How does a small helical protein hold on to a surface that is mostly polar? The site considered here, on a flavin reductase family protein, offered arginines and lysines in some places, glutamates in others, and a few tyrosines and small residues in between. Water suits much of that surface already, so a binder has to offer a good fit in both shape and charge.

The target sequence: MKKKDEVSAFSYLDETIQRLSEPGLLLVSGNMKRANVMTIGWGLLGIFWSKPFFVVAVRPSRYTHKFIEKTRDFTVNVPGRGMEETVAYCGTVSGRDRDKFEERGLTMLPSRRVSSPIIEECIINYECRVAYKTIVNIEELSSSILSLCYPYGDYHTLYFGEILTVHADEKLK

The starting binder, a 64-residue minibinder: RREELIEALNKRYPPQHVKRFIRGMKIFMGVDLDTIDPEILEKYMKYFEEDKKPMLKILIEALQ

The two are predicted to dock like this:
């Protein structure tokens, strides 16, 4: 078990945002008996309702969407160096008929505060509970974003996840 | 040939999305964009996330 320390919600904001951009982060929802992982490339971290939040976007077509709808929690797992291929895989291949954790050697561990597992191999783990969700309202999008991001519909559900705890690799200090 | 396929994808998708998709496709299927066969793309399509299938269809169309 890799050694991680509990840290403040935004202790590693820079590292998290940089890796969200490249190669992406790993979003997990479910429980230890059954969970799914997908890659996210969009997200926001900040203060909402006087609490720290991680806002993630998930298309209804993604297999993970049904998991979050059921658990109302999720983890966001920041990949370490050398995980770029695994992150690309998790964003491309569906977990509907395959076990992406087994296929990519990802170890699920029980979370402290939520039902969704964390990924041991990742350097930072965010445990989040959904406080609010909304579906992107096309009437409120700029026409350029609508054309670029939603040419085939499948409008993202935005999950506002209250950050309950964050653990980071001891070596990140 | 690679450049034409990437250009076809970039008409609909941001470069970052295309980059991640090509990388994931290569890892899953074991083939490079330079050598990919449309019949192979059709065979593997069912394993891709649904929002990735339009990208595969663009590639299949461009290869025909």
């Amino acid at each position: 078990m890799k050694k991680k320390d509990e840290v403040s919600a935004f202790s590693y904001l820079d590292e998290t945002i940089q890796r969200l951009s490249e190669p992406g982060l790993l979003l997990v929802s479910g429980n230890m008996k059954r969970a799914n992982v997908m890659t996210i490339g969009w997200g926001l971290l900040g203060i909402f309702w006087s609490k720290p939040f991680f806002v993630v976007a998930v298309r209804p077509s993604r297999y993970t969407h049904k998991f979050i709808e059921k658990t109302r929690d999720f983890t966001v797992n920041v990949p370490g160096r050398g995980m770029e291929e695994t992150v690309a895989y998790c964003g491309t291949v569906s977990g509907r008929d395959r076990d992406k954790f087994e296929e990519r050697g990802l170890t699920m561990l029980p979370s402290r505060r939520v039902s969704s597992p964390i990924i041991e191999e990742c350097i930072i783990n965010y445990e989040c509970r959904v406080a609010y969700k909304t579906i992107v309202n096309i009437e409120e999008l700029s026409s350029s974003i609508l054309s670029l991001c939603y040419p085939y519909g499948d409008y993202h559900t935005l999950y506002f996840g209250e950050i309950l705890t964050v653990h980071a690799d001891e070596k990140l200090k | 040939r690679r450049e034409e396929l990437i250009e076809a994808l970039n008409k609909r998708y941001p470069p970052q999305h295309v980059k991640r998709f090509i990388r994931g496709m290569k890892i899953f299927m074991g083939v490079d964009l330079d050598t990919i066969d449309p019949e192979i793309l059709e065979k593997y399509m069912k394993y891709f996330e649904e929002d990735k299938k339009p990208m595969l269809k663009i590639l299949i169309e461009a290869l025909q």

All structures and changes in binding described here were computed, not measured. Each trial altered the template, meaning the best binder found up to that point, and was compared with it.

The first trial combined F48L and D51A. The binder's Phe48, in a loop, rested on the target's Thr92, while Asp51, in the fourth helix, formed salt bridges with the target's Arg59 and Arg62. When both substitutions were introduced, predicted binding was greatly weakened, and no reliable bound arrangement emerged. Losing either the ring or the charge could have been responsible.

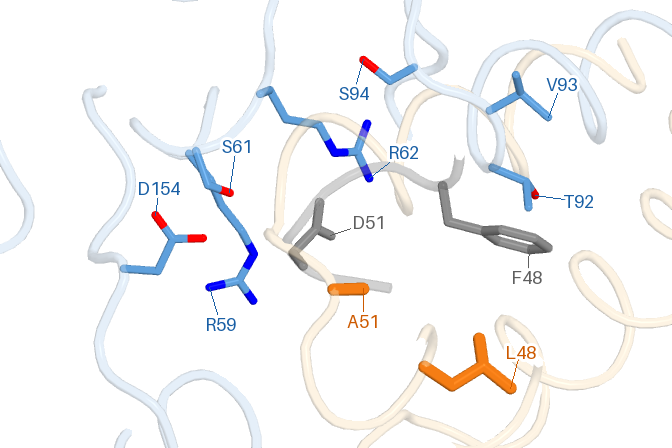
F48L and D51A laid onto the template's pose near the target's Arg59, Arg62 and Thr92, with old side chains gray, new ones orange and target residues blue. Here and below, any dashes link polar atoms that lie close in one sampled model; the discussion ignores those that don't recur across predictions.

D51N changed only the aspartate that paired with those target arginines. For this variant, binding was expected to be far weaker than the template's. Its position on the target became uncertain. Asparagine is nearly the same shape as aspartate but neutral, which suggested that the charge mattered.

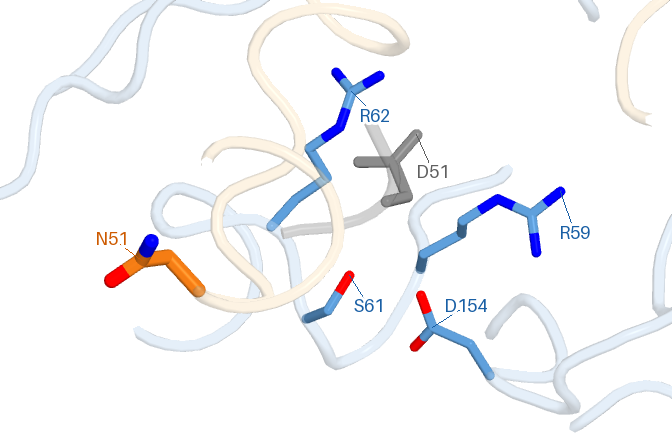
D51N laid onto the template's pose, beside the target's Arg59 and Arg62.

E49K reversed a charge in the binder's loop. Glu49 lay against the target's Arg62, Val93 and Ser94, made a backbone hydrogen bond with Thr92 and formed a salt bridge with Lys100. The prediction was that E49K weakened binding severely, leaving no dependable model of the complex. A lysine was probably repelled by the positive target residues nearby.

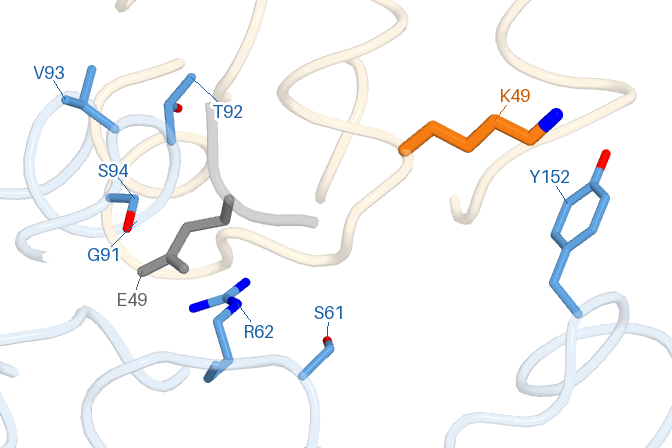
E49K laid onto the template's pose, near the target's Arg62 and Gly91 through Ser94.

F48Q replaced the binder ring that rested on the target's Thr92. With glutamine there, modelled binding fell sharply, and the binder could not be placed with confidence. A flexible, polar side chain presumably could not supply the ring's broad packing surface.

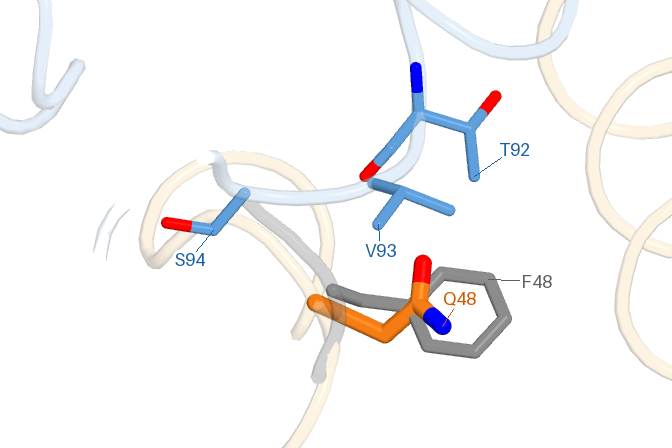
F48Q with the target's Thr92, Val93 and Ser94.

I27V trimmed a carbon from Ile27, which sat in the binder's second helix against the target's Glu85 and Tyr89. This variant was expected to bind more strongly than the template. Valine kept the same partners, so the contacts did not explain the gain, though a smaller side chain may have fitted more comfortably. I27V became part of the template.

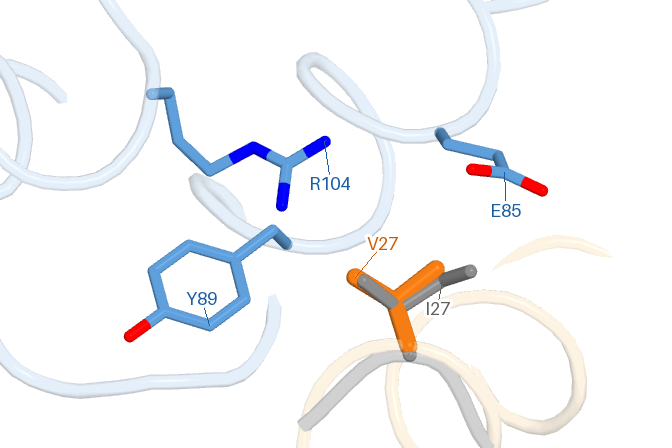
I27V with the target's Glu85, Tyr89 and Arg104.

Next door, F28H changed a binder ring that nestled against the target's Tyr89, Val93 and Arg98. The forecast was that it weakened binding greatly. Histidine still reached Tyr89 and Val93 but lost Arg98, and it was probably too polar for this largely greasy patch.

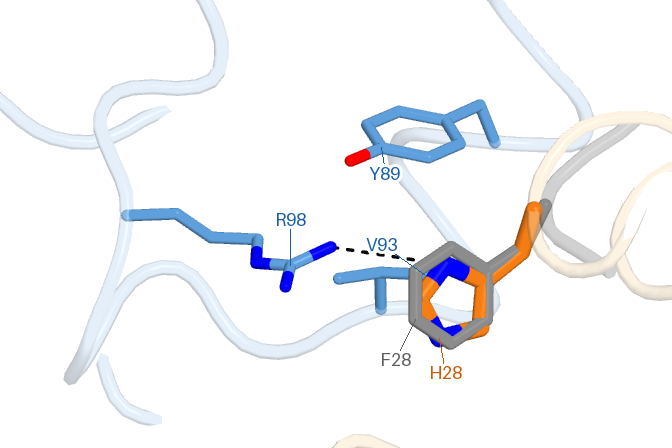
F28H with the target's Tyr89, Val93 and Arg98.

Y47E altered the binder's third helix, where Tyr47 made a backbone-to-backbone hydrogen bond with the target's Ser94. When glutamate was introduced, predicted binding dropped steeply and no trustworthy pose remained. Glutamate has the same backbone, so that bond alone could not explain the loss. The ring may have helped hold this part of the binder in shape.

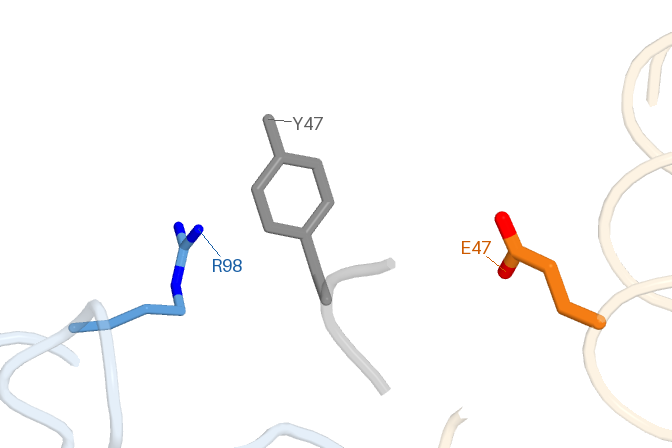
Y47E laid onto the template's pose, near the target's Arg98.

M25F and P54I came together. The binder's Met25, in the second helix, only grazed the target's Thr92, and Pro54, in the fourth, leaned on the target's Tyr152. For the pair, expected binding was on par with the template's. Both new residues kept those contacts. Elsewhere, the binder's Arg20 and Lys52 picked up the target's Ala88 and Thr92 respectively, while Arg20 lost a hydrogen bond to the backbone of the target's Leu20. These shifts may have offset one another, and neither substitution was kept.

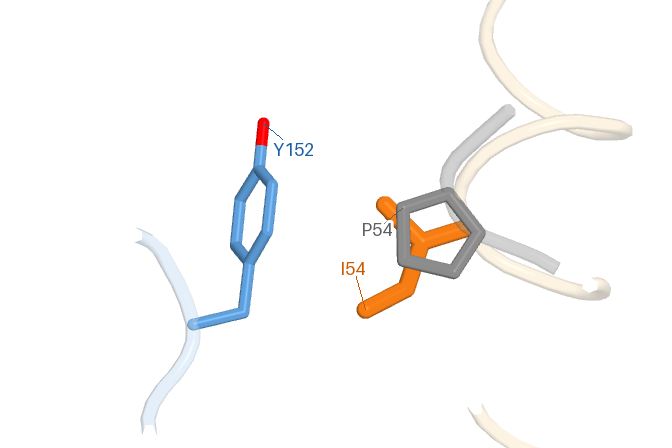
P54I beside the target's Tyr152.

G24Q added a side chain where the binder's second helix lightly brushed the target's Ala88, Tyr89 and Thr92. The prediction was that it weakened binding drastically, with no convincing docked structure. Glycine likely allowed a close approach that left no room for glutamine.

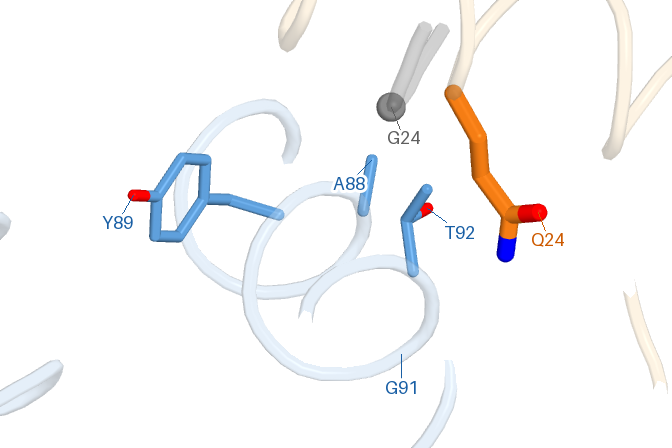
G24Q with the target's Ala88, Tyr89, Gly91 and Thr92.

F48Y added a hydroxyl to the binder ring lying on the target's Thr92. With this substitution, computed binding was essentially unchanged. Tyrosine kept the contact, although the binder's Arg20 lost a hydrogen bond to the backbone of the target's Pro23. Set beside the glutamine result, this suggested that the aromatic ring was the useful feature. The template retained phenylalanine.

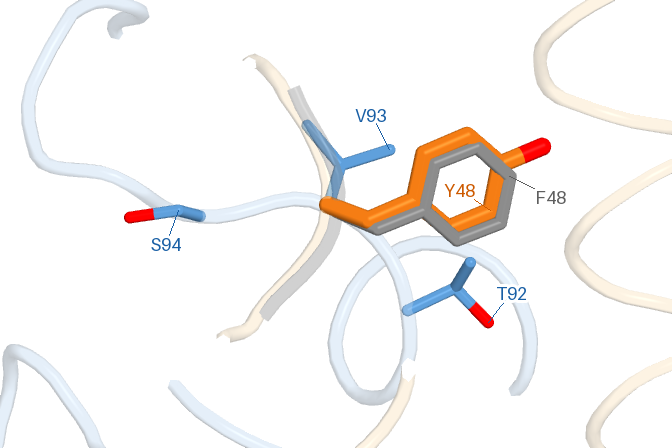
F48Y with the target's Thr92, Val93 and Ser94.

E50L removed a charge from the binder's fourth helix, where Glu50 touched the target's Ser61. Binding was expected to be weaker than the template's. Leucine still met Ser61, so no lost contact accounted for the decline. An acid may simply have suited this polar, arginine-flanked spot better.

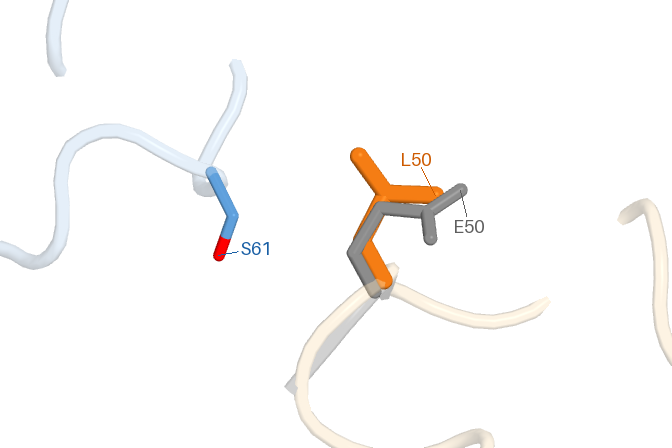
E50L beside the target's Ser61.

F28L returned to the binder phenylalanine set against the target's Tyr89, Val93 and Arg98. The forecast was that it strengthened binding. Leucine held all of those partners, and the binder's Tyr47 now reached the target's Asp97 and Arg98, although Arg20 lost its hydrogen bond to the backbone of the target's Leu20. Leucine, unlike histidine, is fully nonpolar, and its smaller bulk may have let Tyr47 settle in. F28L joined I27V in the template.

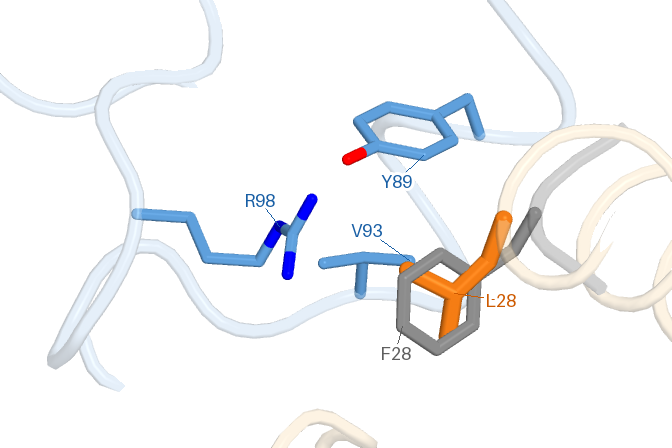
F28L with the target's Tyr89, Val93 and Arg98.

D51Q revisited the binder aspartate that bridged to the target's Arg59 and Arg62. When glutamine was introduced, predicted binding was much weaker, and the pose was again unreliable. A longer neutral amide served no better than a short one, reinforcing the case for a negative charge.

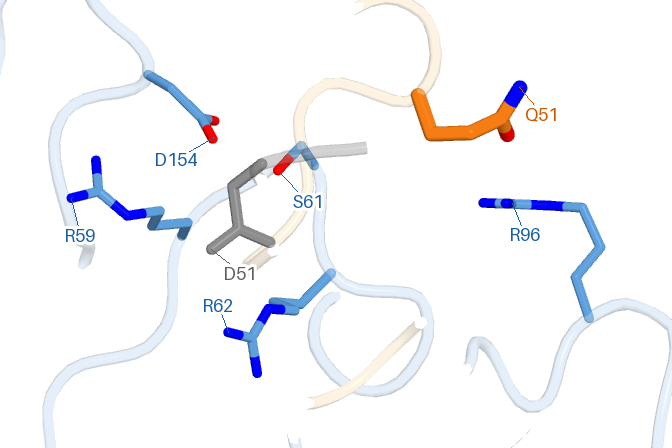
D51Q laid onto the template's pose, near the target's Arg59, Arg62 and Asp154.

R23Q neutralized Arg23 in the binder's second helix, which formed a salt bridge with the target's Glu22 and lay along Glu84, Glu85 and Ala88. For this variant, expected binding matched the template's. Glutamine kept only Glu85 and Ala88, so the salt bridge appeared to be worth little, perhaps because water competed for it. Arginine stayed in the template.

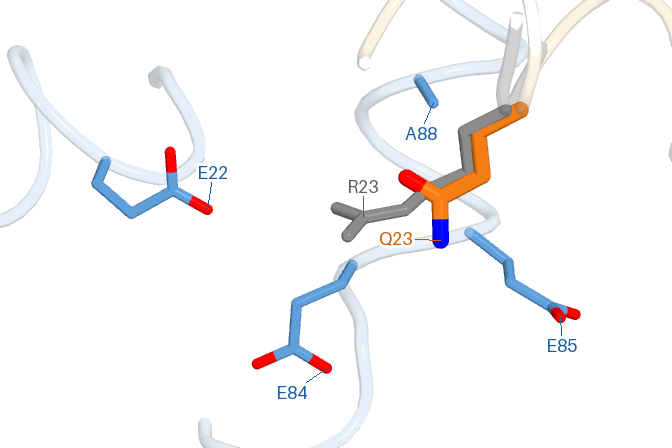
R23Q with the target's Glu22, Glu84, Glu85 and Ala88.

R12V changed the binder's first helix, where Arg12 was by then hydrogen-bonded to the target's Tyr152. The prediction was that it left binding about the same. Valine nestled against the target's Pro151 and Tyr152, while elsewhere the binder gained hydrogen bonds to the target's backbone and shed some packing. The arginine seemed dispensable, but valine offered no clear advantage and was not adopted.

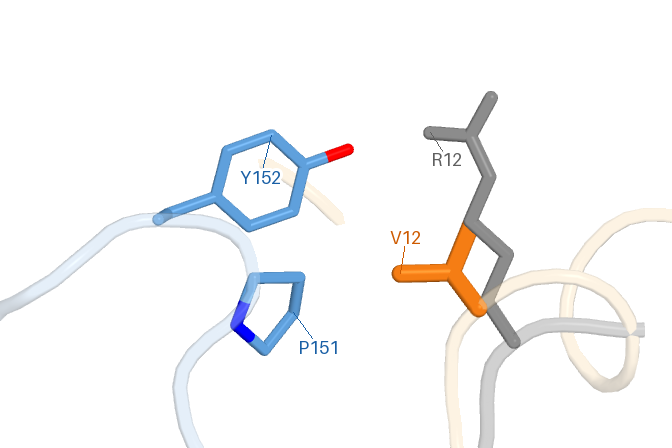
R12V with the target's Pro151 and Tyr152.

L28Y put a ring back where the binder's Leu28 touched the target's Tyr89, Val93 and Arg98. With tyrosine there, modelled binding was weakened. It kept those partners and even added a hydrogen bond to Arg98. Among other shifts, however, the binder's Tyr47 lost the target's Asp97 and Arg98, and the binder's Phe21 lost the target's Thr92. The extra bulk probably cost more in neighboring contacts than the new bond returned.

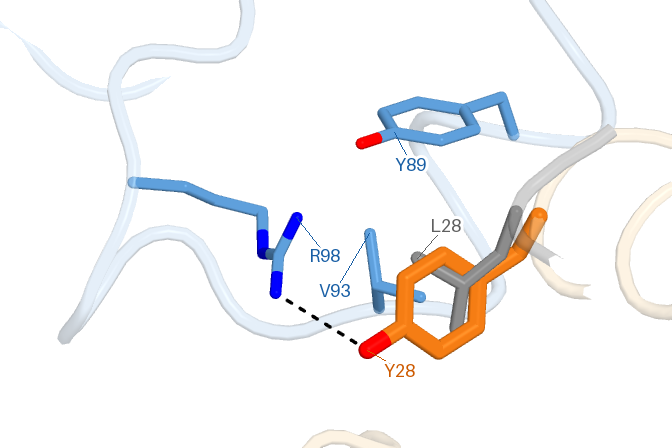
L28Y with the target's Tyr89, Val93 and Arg98.

Q16E and M25L were made together in the binder's second helix. Gln16 hydrogen-bonded to the backbone of the target's Ser21, and Met25 skimmed the target's Thr92. The pair was expected to bind more weakly than the template. Glu16 made no lasting contact, Leu25 still skimmed Thr92, and the binder's Leu28 lost the target's Arg98. Glutamate cannot donate a hydrogen bond as glutamine does and may have been repelled by the target's Glu22, but the two substitutions were not tested separately.

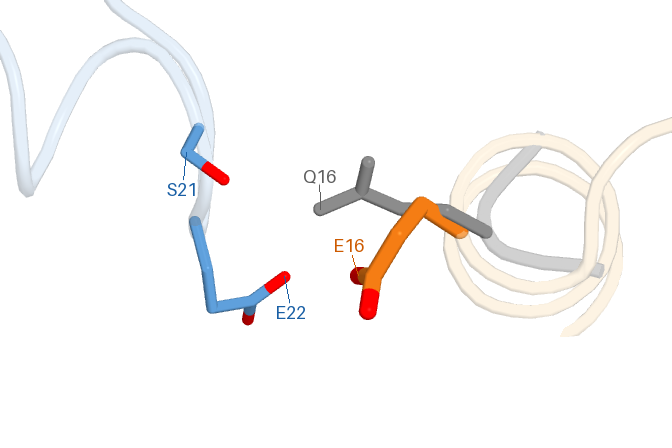
Q16E with the target's Ser21 and Glu22.

R12F was paired with E49H. The binder's Arg12 hydrogen-bonded to the target's Tyr152, while Glu49 lay against the target's Arg62, Thr92, Val93 and Ser94, with a backbone hydrogen bond to Thr92. The forecast was that the pair strengthened binding. Phe12 had no persistent target contact. His49 kept the glutamate's contacts, added Gly91, and hydrogen-bonded to the backbone of Cys90 and Val93. Meanwhile the binder's Asp51 lost its salt bridge to the target's Arg59 and came near the like-charged Asp154, and Arg20 lost its bond to the backbone of the target's Pro23.

Histidine is usually neutral, so it could plausibly bond to the backbone without the repulsion inferred for lysine. Still, neither substitution was tried alone, so the credit could not be assigned. Both were carried forward.

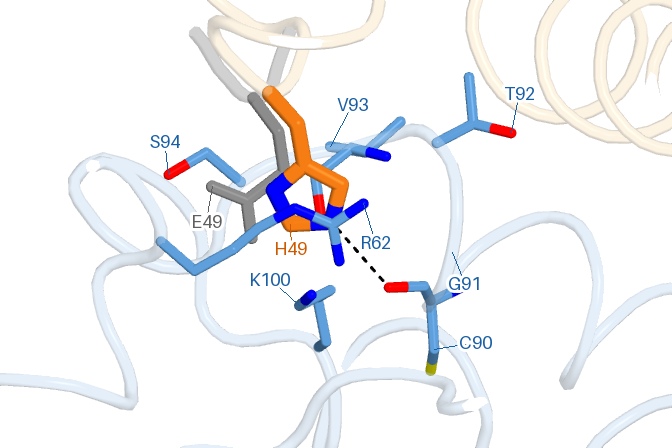
E49H with the target's Arg62, Cys90 through Ser94, and Lys100.

That design, carrying R12F, I27V, F28L and E49H, was the best overall. It was predicted to bind far better than the starting binder, with a confidently modelled interface.

The final sequence: RREELIEALNKFYPPQHVKRFIRGMKVLMGVDLDTIDPEILEKYMKYFHEDKKPMLKILIEALQ

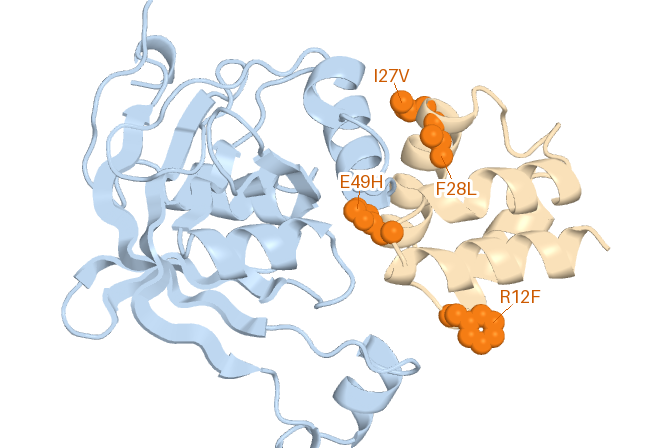
The final complex, with the target pale blue, the binder pale orange and the side chains that differ from the start as orange spheres.

The predictions favored a binder whose second helix and residues 47 to 51 closed around the target's stretch from Ala88 to Ser94. On the helix, that meant glycine at binder position 24 and compact nonpolar side chains facing the target's Tyr89: valine at 27 and leucine at 28. Further along, they favored tyrosine at 47, an aromatic ring at 48 against the target's Thr92, and aspartate at 51 beside the target's Arg62. Glutamate was preferred to leucine at 50. Histidine at 49 and glutamine at 16 also looked useful, though that evidence came from paired substitutions.

Binder positions 12 and 23 appeared forgiving, as did 25 and 54 in the pairing of phenylalanine with isoleucine. The changes to avoid, according to the predictions, were added bulk at 24, a polar or oversized ring at 28, loss of the ring at 47 or 48, a lysine at 49 and a neutral side chain at 51.